Q: The target is Protein Smg homolog from Neisseriaceae: MRNVVAFLLEHFADVRDIPQPQDLGEMLEDAGFEYDDISDALTCVHLLDELPEINQSSLHRQQPALRVYHIEELEILSTEIRGLLHFLEHSGTINAMQREYIIHALMHLPYDNITLENAKVLALLVLWAHRSELPVLIGDELMSVLHGKSTMQ

The starting minibinder is: MTPRERLLALVERRRALLSPAQVAHLRRVAATEDGDLLELNLEGRTDAQILALYGIILRPPSEGPGFSWVRPPEAVRLYNAARRRVERARR

This is the structural model for those sequences.
Amino acid sequence: MRNVVAFLLEHFADVRDIPQPQDLGEMLEDAGFEYDDISDALTCVHLLDELPEINQSSLHRQQPALRVYHIEELEILSTEIRGLLHFLEHSGTINAMQREYIIHALMHLPYDNITLENAKVLALLVLWAHRSELPVLIGDELMSVLHGKSTMQ
Amino acid sequence: MTPRERLLALVERRRALLSPAQVAHLRRVAATEDGDLLELNLEGRTDAQILALYGIILRPPSEGPGFSWVRPPEAVRLYNAARRRVERARR
């Protein structure tokens, strides 16, 4: 899905310019993308409209709480993925709602595609879709993952 | 009939409703998917249920021949449960 997300961010200035899933899927198919890459990416784009339930009490917190994971999430989300999400949130790169989007989207991927690379791709996707500021060093690392240069572990 | 042959037969039965990319995807699954996983995913399921596990949603004729690129959450959960079951069995 990385290649499809890269294409979307390059071809569209704004998430609102993205066509409906059926039209977009046909365009990506004609561009030569593989079906599973298209399906993964479009599922994650669709989920951008399904905002996680907003907890008003979490908006009043002065500092982020540690995220407590359910058993199902622990079985699927690796230690590396959970560590990435903790780092991005506590560095101020993502907020709690964006964290919940990334978790929700990862849970909608096939098991073998629930990877650290795809977690980074989804972080970039949600930040782009929300027009969030991207700190220079973190932004450069995330963009390098999107273009297939994931050298930083 | 092997699970791979059963999946290929499904593709031919539904060929008129599948895009070229969907046919290519299913043929790749038939060639490369883990045989134990493929058997679990095919056993006791309709064509539509099998296709949904691989991200292909057939629509009712009244809605046109549309396929949803967006996977149903339940189909993803069933696929992932089967994948984990195969992984645990091979430890």

A: Every structure here, and every gain, loss or lack of effect, is computed rather than measured.

Q: In the binder, loop residue S19 hydrogen-bonds to target E29, while helical N80 bonds to the backbone of target L109 and Y111 and rests against P110 and Y111. How does S19V/N80W affect predicted binding?

A: Very negatively, so the starting design stays. The variant has no reliable placement on the target. Valine lacks serine's hydroxyl and tryptophan lacks asparagine's compact amide, so lost hydrogen bonds at either site may be responsible.

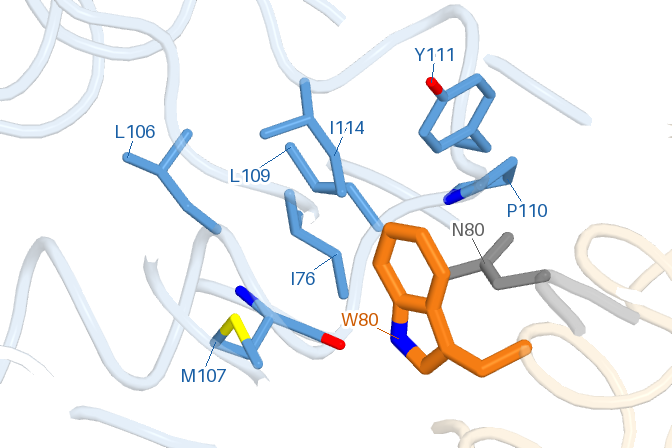
N80W is overlaid on the earlier pose near target L109, P110 and Y111, with the old side chain gray, the new one orange and target residues blue. Only one of the repeated predictions is pictured each time, with dashes for its possible hydrogen bonds; the text follows the consensus of the predictions, so the two can differ.

Q: Binder F67 grazes target Q22, while binder W69 lies against target G25, E29, Y35, I38 and L42, with a backbone hydrogen bond to S39. I only have budget for predicted improvements. Does F67M/W69K qualify?

A: It doesn't; predicted binding goes down. M67 takes over much of the tryptophan's patch, and K69 touches target P21. A flexible methionine probably fills that largely hydrophobic site less well than a broad ring.

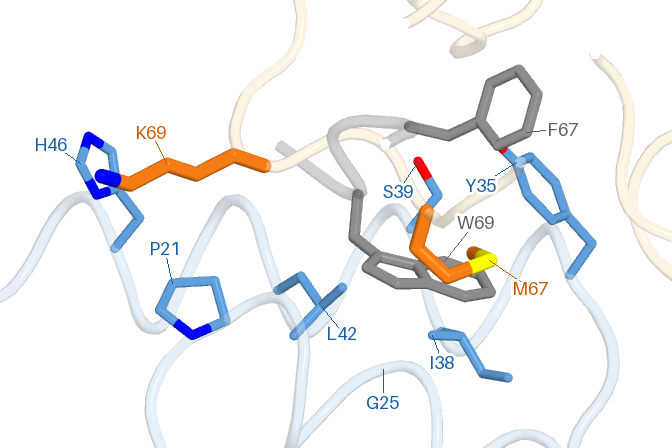
F67M/W69K is shown with target P21, Y35, I38 and L42.

Q: Binder Q22 sits against target Y35, and binder F67 skims the target's own Q22. Is Q22L/F67S favourable or unfavourable?

A: Strongly unfavourable in the prediction. No dependable bound arrangement emerges, so contacts cannot tell us whether losing the amide or the aromatic ring matters more.

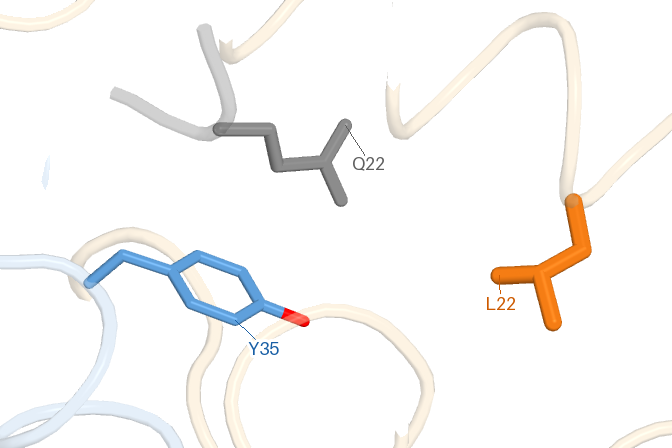
Q22L is overlaid on the earlier pose beside target Y35.

Q: In the binder's C-terminal helix, P73 touches target H108, and R84 forms a salt bridge with target E75 while leaning on Y111. Does P73I/R84E push modelled affinity up or down?

A: Far down, and the model cannot settle on a complex. E84 may repel target E75, though losing the rigid proline could also disturb the helix's start.

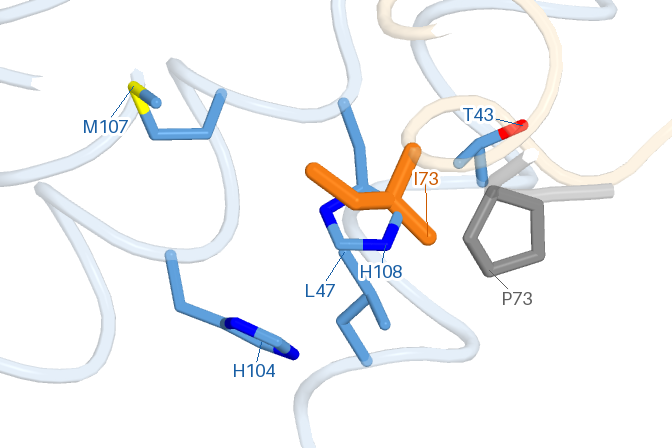
P73I is overlaid on the earlier pose near target T43, M107 and H108.

Q: Binder H25, on a helix, contacts target Y35 and D36, and binder V70, in a loop, contacts target T43 and H46. Is H25Y/V70I predicted to bind more strongly?

A: Yes, much more strongly, and it becomes the best design so far. Y25 keeps the same partners, while I70 also reaches target P21 and L42. Its extra carbon plausibly fills hydrophobic space, though the larger ring at 25 may contribute too.

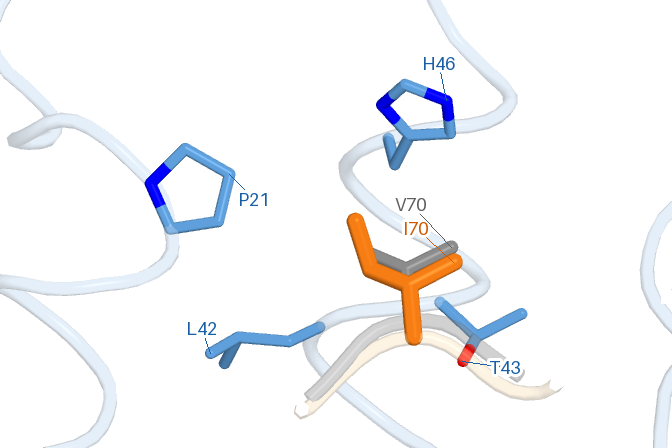
V70I is shown with target P21, L42, T43 and H46.

Q: In that design, A21 touches target E29 and makes a backbone hydrogen bond to it, and Y25 lies against target Y35 and D36. Should A21R/Y25L be avoided?

A: Yes, predicted binding drops sharply. The binder shifts, and neither new residue holds a steady contact. Its S19, Q22 and R28 also lose target E29, Y35 and E34, respectively. Either a bulky arginine or the missing ring could unseat this helix.

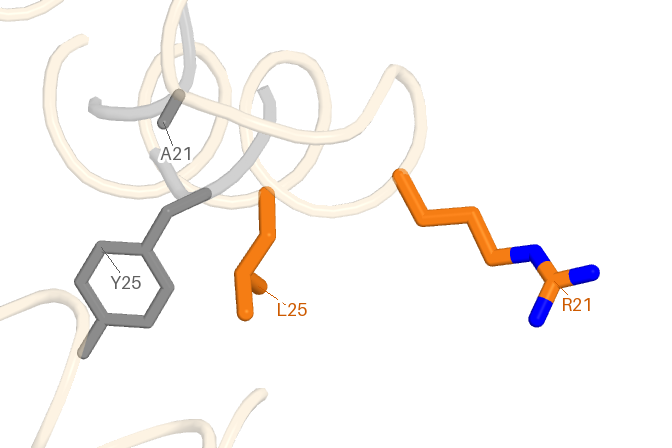
A21R/Y25L is shown with the old binder laid onto the new pose and no target residue close enough to draw.

Q: Binder R83 and E87 both rest on target Y111, with E87 hydrogen-bonding to it and R83 forming a salt bridge to target D112. How is binding affected by R83Q/E87W?

A: Very negatively, the prediction says. Q83 still touches Y111 but trades the salt bridge for a hydrogen bond, and W87 finds no stable partner. Binder R88 gains a salt bridge to target E75, while binder I70 loses target T43. The weakened polar pairing likely outweighs that gain.

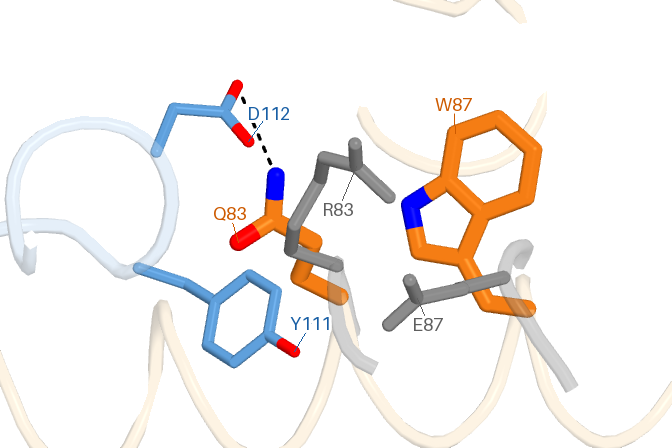
R83Q/E87W is shown with target Y111 and D112.

Q: Binder R71 has a salt bridge to target D40, a backbone hydrogen bond to T43 and contact with P110; binder F67 just brushes target Q22. Does F67V/R71T earn a place in my budget?

A: It doesn't; expected binding falls steeply, with no trustworthy pose. Short, neutral threonine cannot replace the salt bridge, which is a plausible cause, although F67V may share the blame.

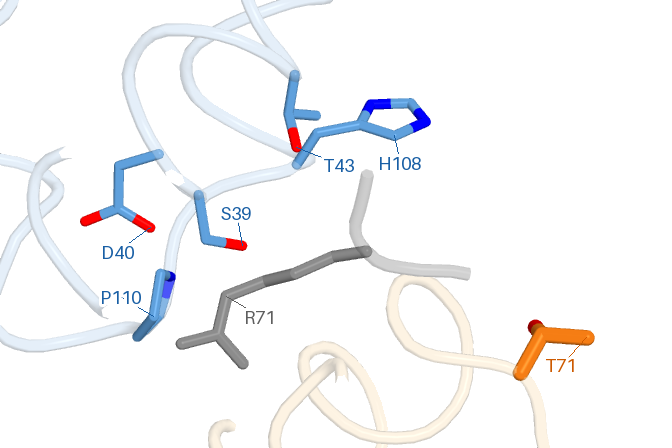
R71T is overlaid on the earlier pose near target D40, T43 and P110.

Q: Binder Q22 now both touches and hydrogen-bonds to target Y35, while binder F67 hardly meets target Q22. Is Q22N/F67M favourable or unfavourable?

A: Unfavourable, by a large predicted margin. N22 scarcely reaches target Y35, M67 settles against that ring, and binder S19 loses its bond to target E29. Asparagine may be one carbon too short, but this trial doesn't isolate it.

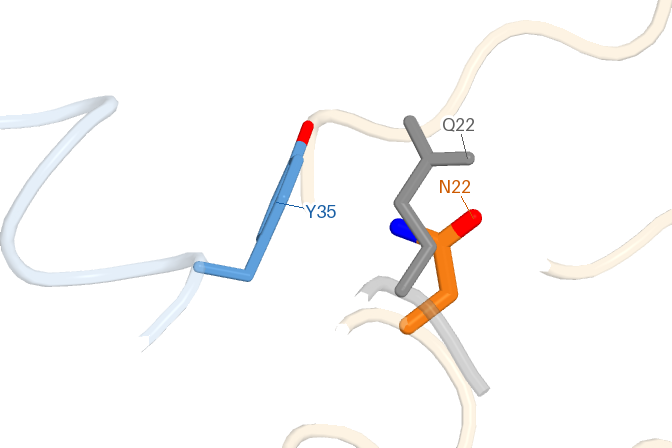
Q22N is shown beside target Y35.

Q: Binder loop residue I56 touches target Y35, and binder I70 touches target P21, L42, T43 and H46. Would you expect I56Y/I70V to move affinity up or down?

A: Down, and by a lot in the model. Y56 still meets target Y35, but V70 loses target L42. Binder R71 gains target S39, yet binder Y25 loses target Y35, and the hydrogen bonds from binder A21 and E87 disappear. A smaller residue at 70 and a bulkier one at 56 may both spoil the fit.

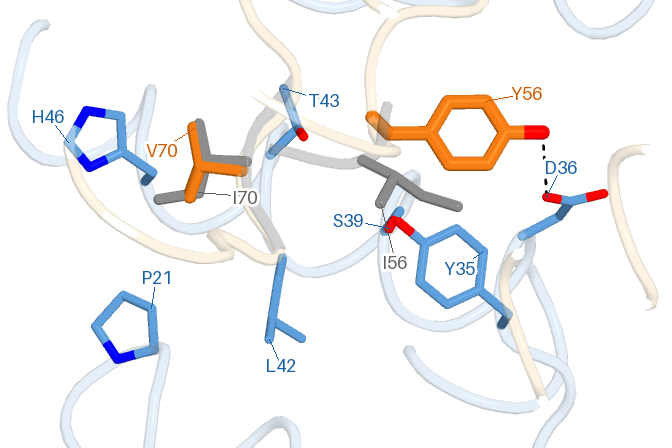
I56Y/I70V is shown with target P21, Y35, L42, T43 and H46.

Q: Binder A21 contacts target E29, including a backbone hydrogen bond, while A31 on the same binder helix has no steady partner. Is A21L/A31E a stronger binder?

A: Yes, it is predicted to be stronger and becomes the best design so far. L21 spreads across target E29, E34 and Y35. That added surface may outweigh the lost hydrogen bonds to E29 from binder positions 19 and 21, and binder W69's lost contacts with target Q22 and E29. E31 stays off the target, so its share is unknown.

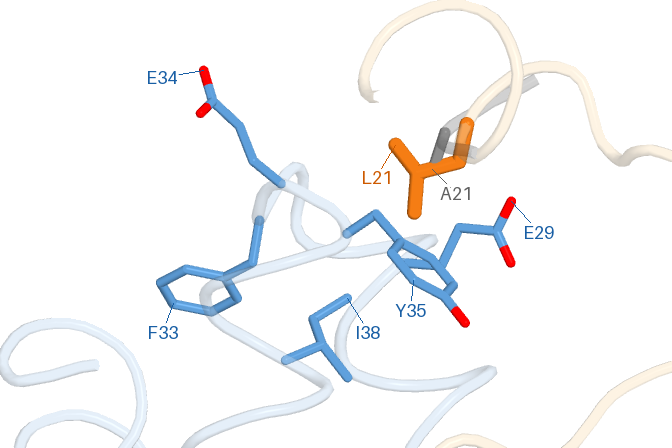
A21L is shown with target E29, E34 and Y35.

Q: Neither L17 nor A81, both in binder helices, touches the target consistently. Should L17D/A81R be avoided?

A: No, it boosts predicted binding, and both changes carry forward into the best design so far. Neither new residue makes a steady contact, although binder F67 now meets target P21. The contacts don't clearly explain the gain, which may be indirect.

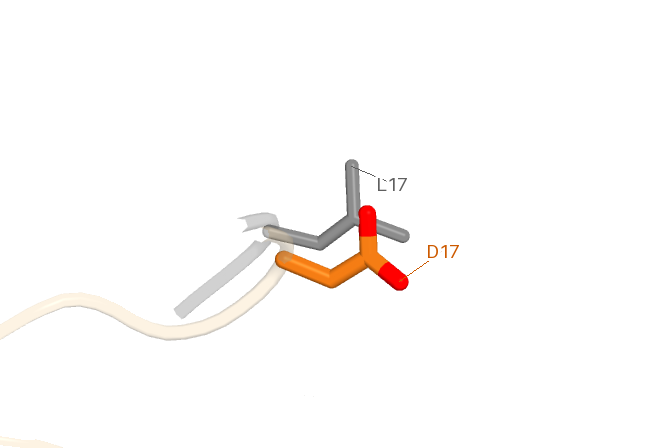
L17D is shown with no target residue near enough to draw.

Q: Binder Y79 rests on target P110, and binder R83 lies along target Y111 and pairs with the charge of D112. What does Y79F/R83Y do to binding?

A: It greatly weakens it in the prediction, leaving the placement uncertain. As with R83Q, losing the positive charge beside target D112 is a likely factor, but the hydroxyl of Y79 could matter too.

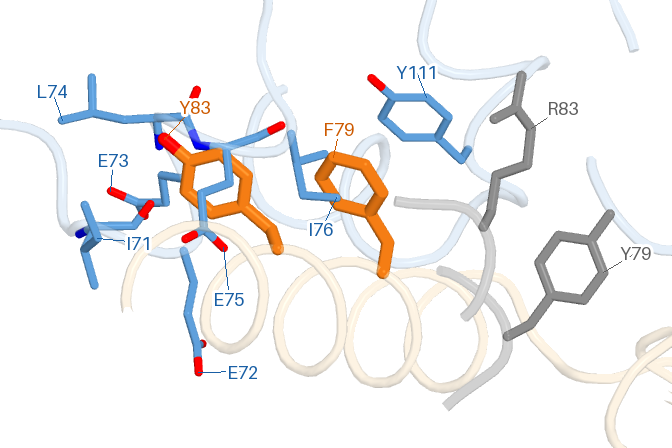
Y79F/R83Y is overlaid on the earlier pose with target E75, I76 and Y111.

Q: Binder R71 pairs with target D40 and contacts T43 and P110, while binder N80 bonds to the backbone of target L109 and Y111. On my budget for predicted gains, does R71L/N80F qualify?

A: It doesn't; computed binding is far weaker, and no convincing complex appears. Hydrophobic side chains at both sites would presumably leave the target's carboxylate and backbone groups without partners.

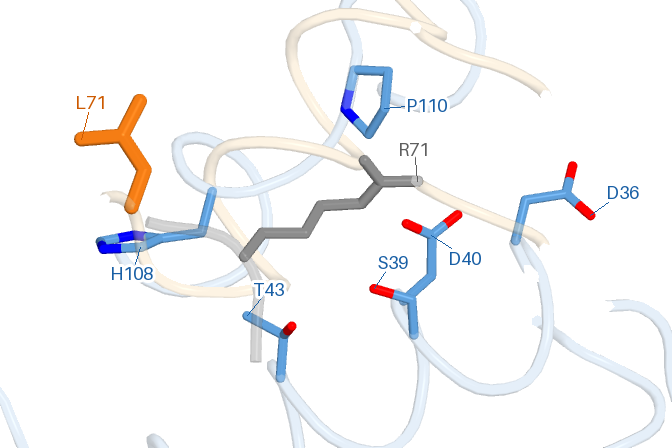
R71L is overlaid on the earlier pose near target D40, T43 and P110.

Q: Binder R28 forms salt bridges with target E34 and D36, and binder R71 with target D40, alongside its T43 and P110 contacts. Is R28K/R71K favourable or unfavourable?

A: Neither; it looks neutral in the prediction, so the arginines stay. The lysines keep the salt bridges and the backbone bond to target T43, though the P110 contact goes. Positive charge seems to matter more here than arginine's shape.

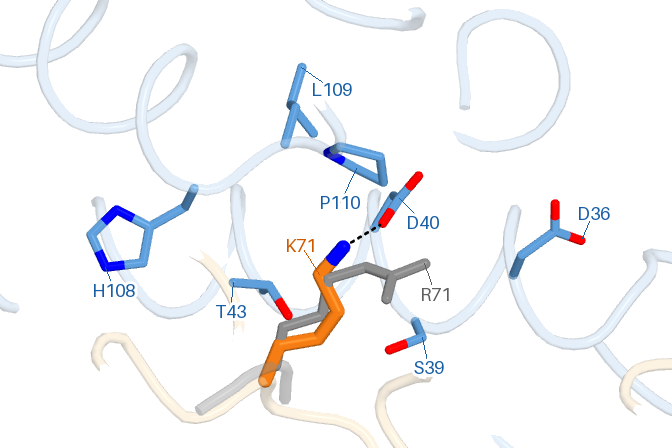
R71K is shown with target D40, T43 and P110.

Q: Which design comes out best overall?

A: The one carrying L17D/A21L/H25Y/A31E/V70I/A81R, predicted to bind far better than the start: MTPRERLLALVERRRADLSPLQVAYLRRVAETEDGDLLELNLEGRTDAQILALYGIILRPPSEGPGFSWIRPPEAVRLYNRARRRVERARR

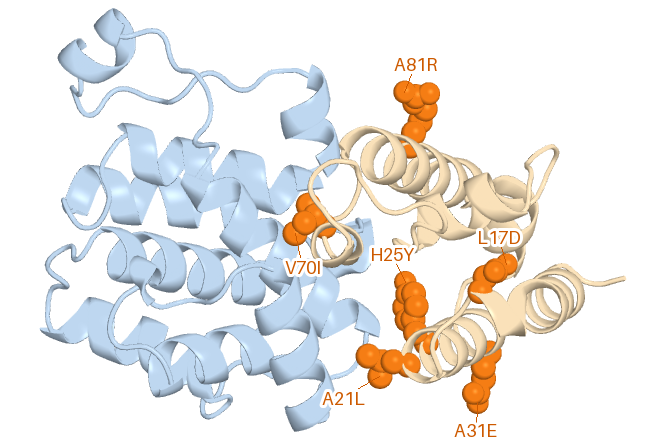
The final complex shows the target in pale blue and the binder in pale orange, with side chains that differ from the start as orange spheres.

Q: What does this target want from a binder?

A: The predictions favour surrounding target Y35 with binder L21, Q22, Y25, I56 and a large aromatic at 69, with I70 reaching target L42, T43 and H46. They favour positive charge, arginine or lysine, at binder 28 and 71, facing target E34, D36 and D40. Along the binder's C-terminal helix, they favour N80's amide for the target backbone, R83 and R84 for target D112 and E75, and E87 for target Y111.

The changes come in pairs, so individual roles remain inferences. Still, the predictions argue against removing those positive charges, swapping hydrogen-bonding side chains for bulky hydrophobic ones, or giving up the binder's rings at 25, 67 and 69.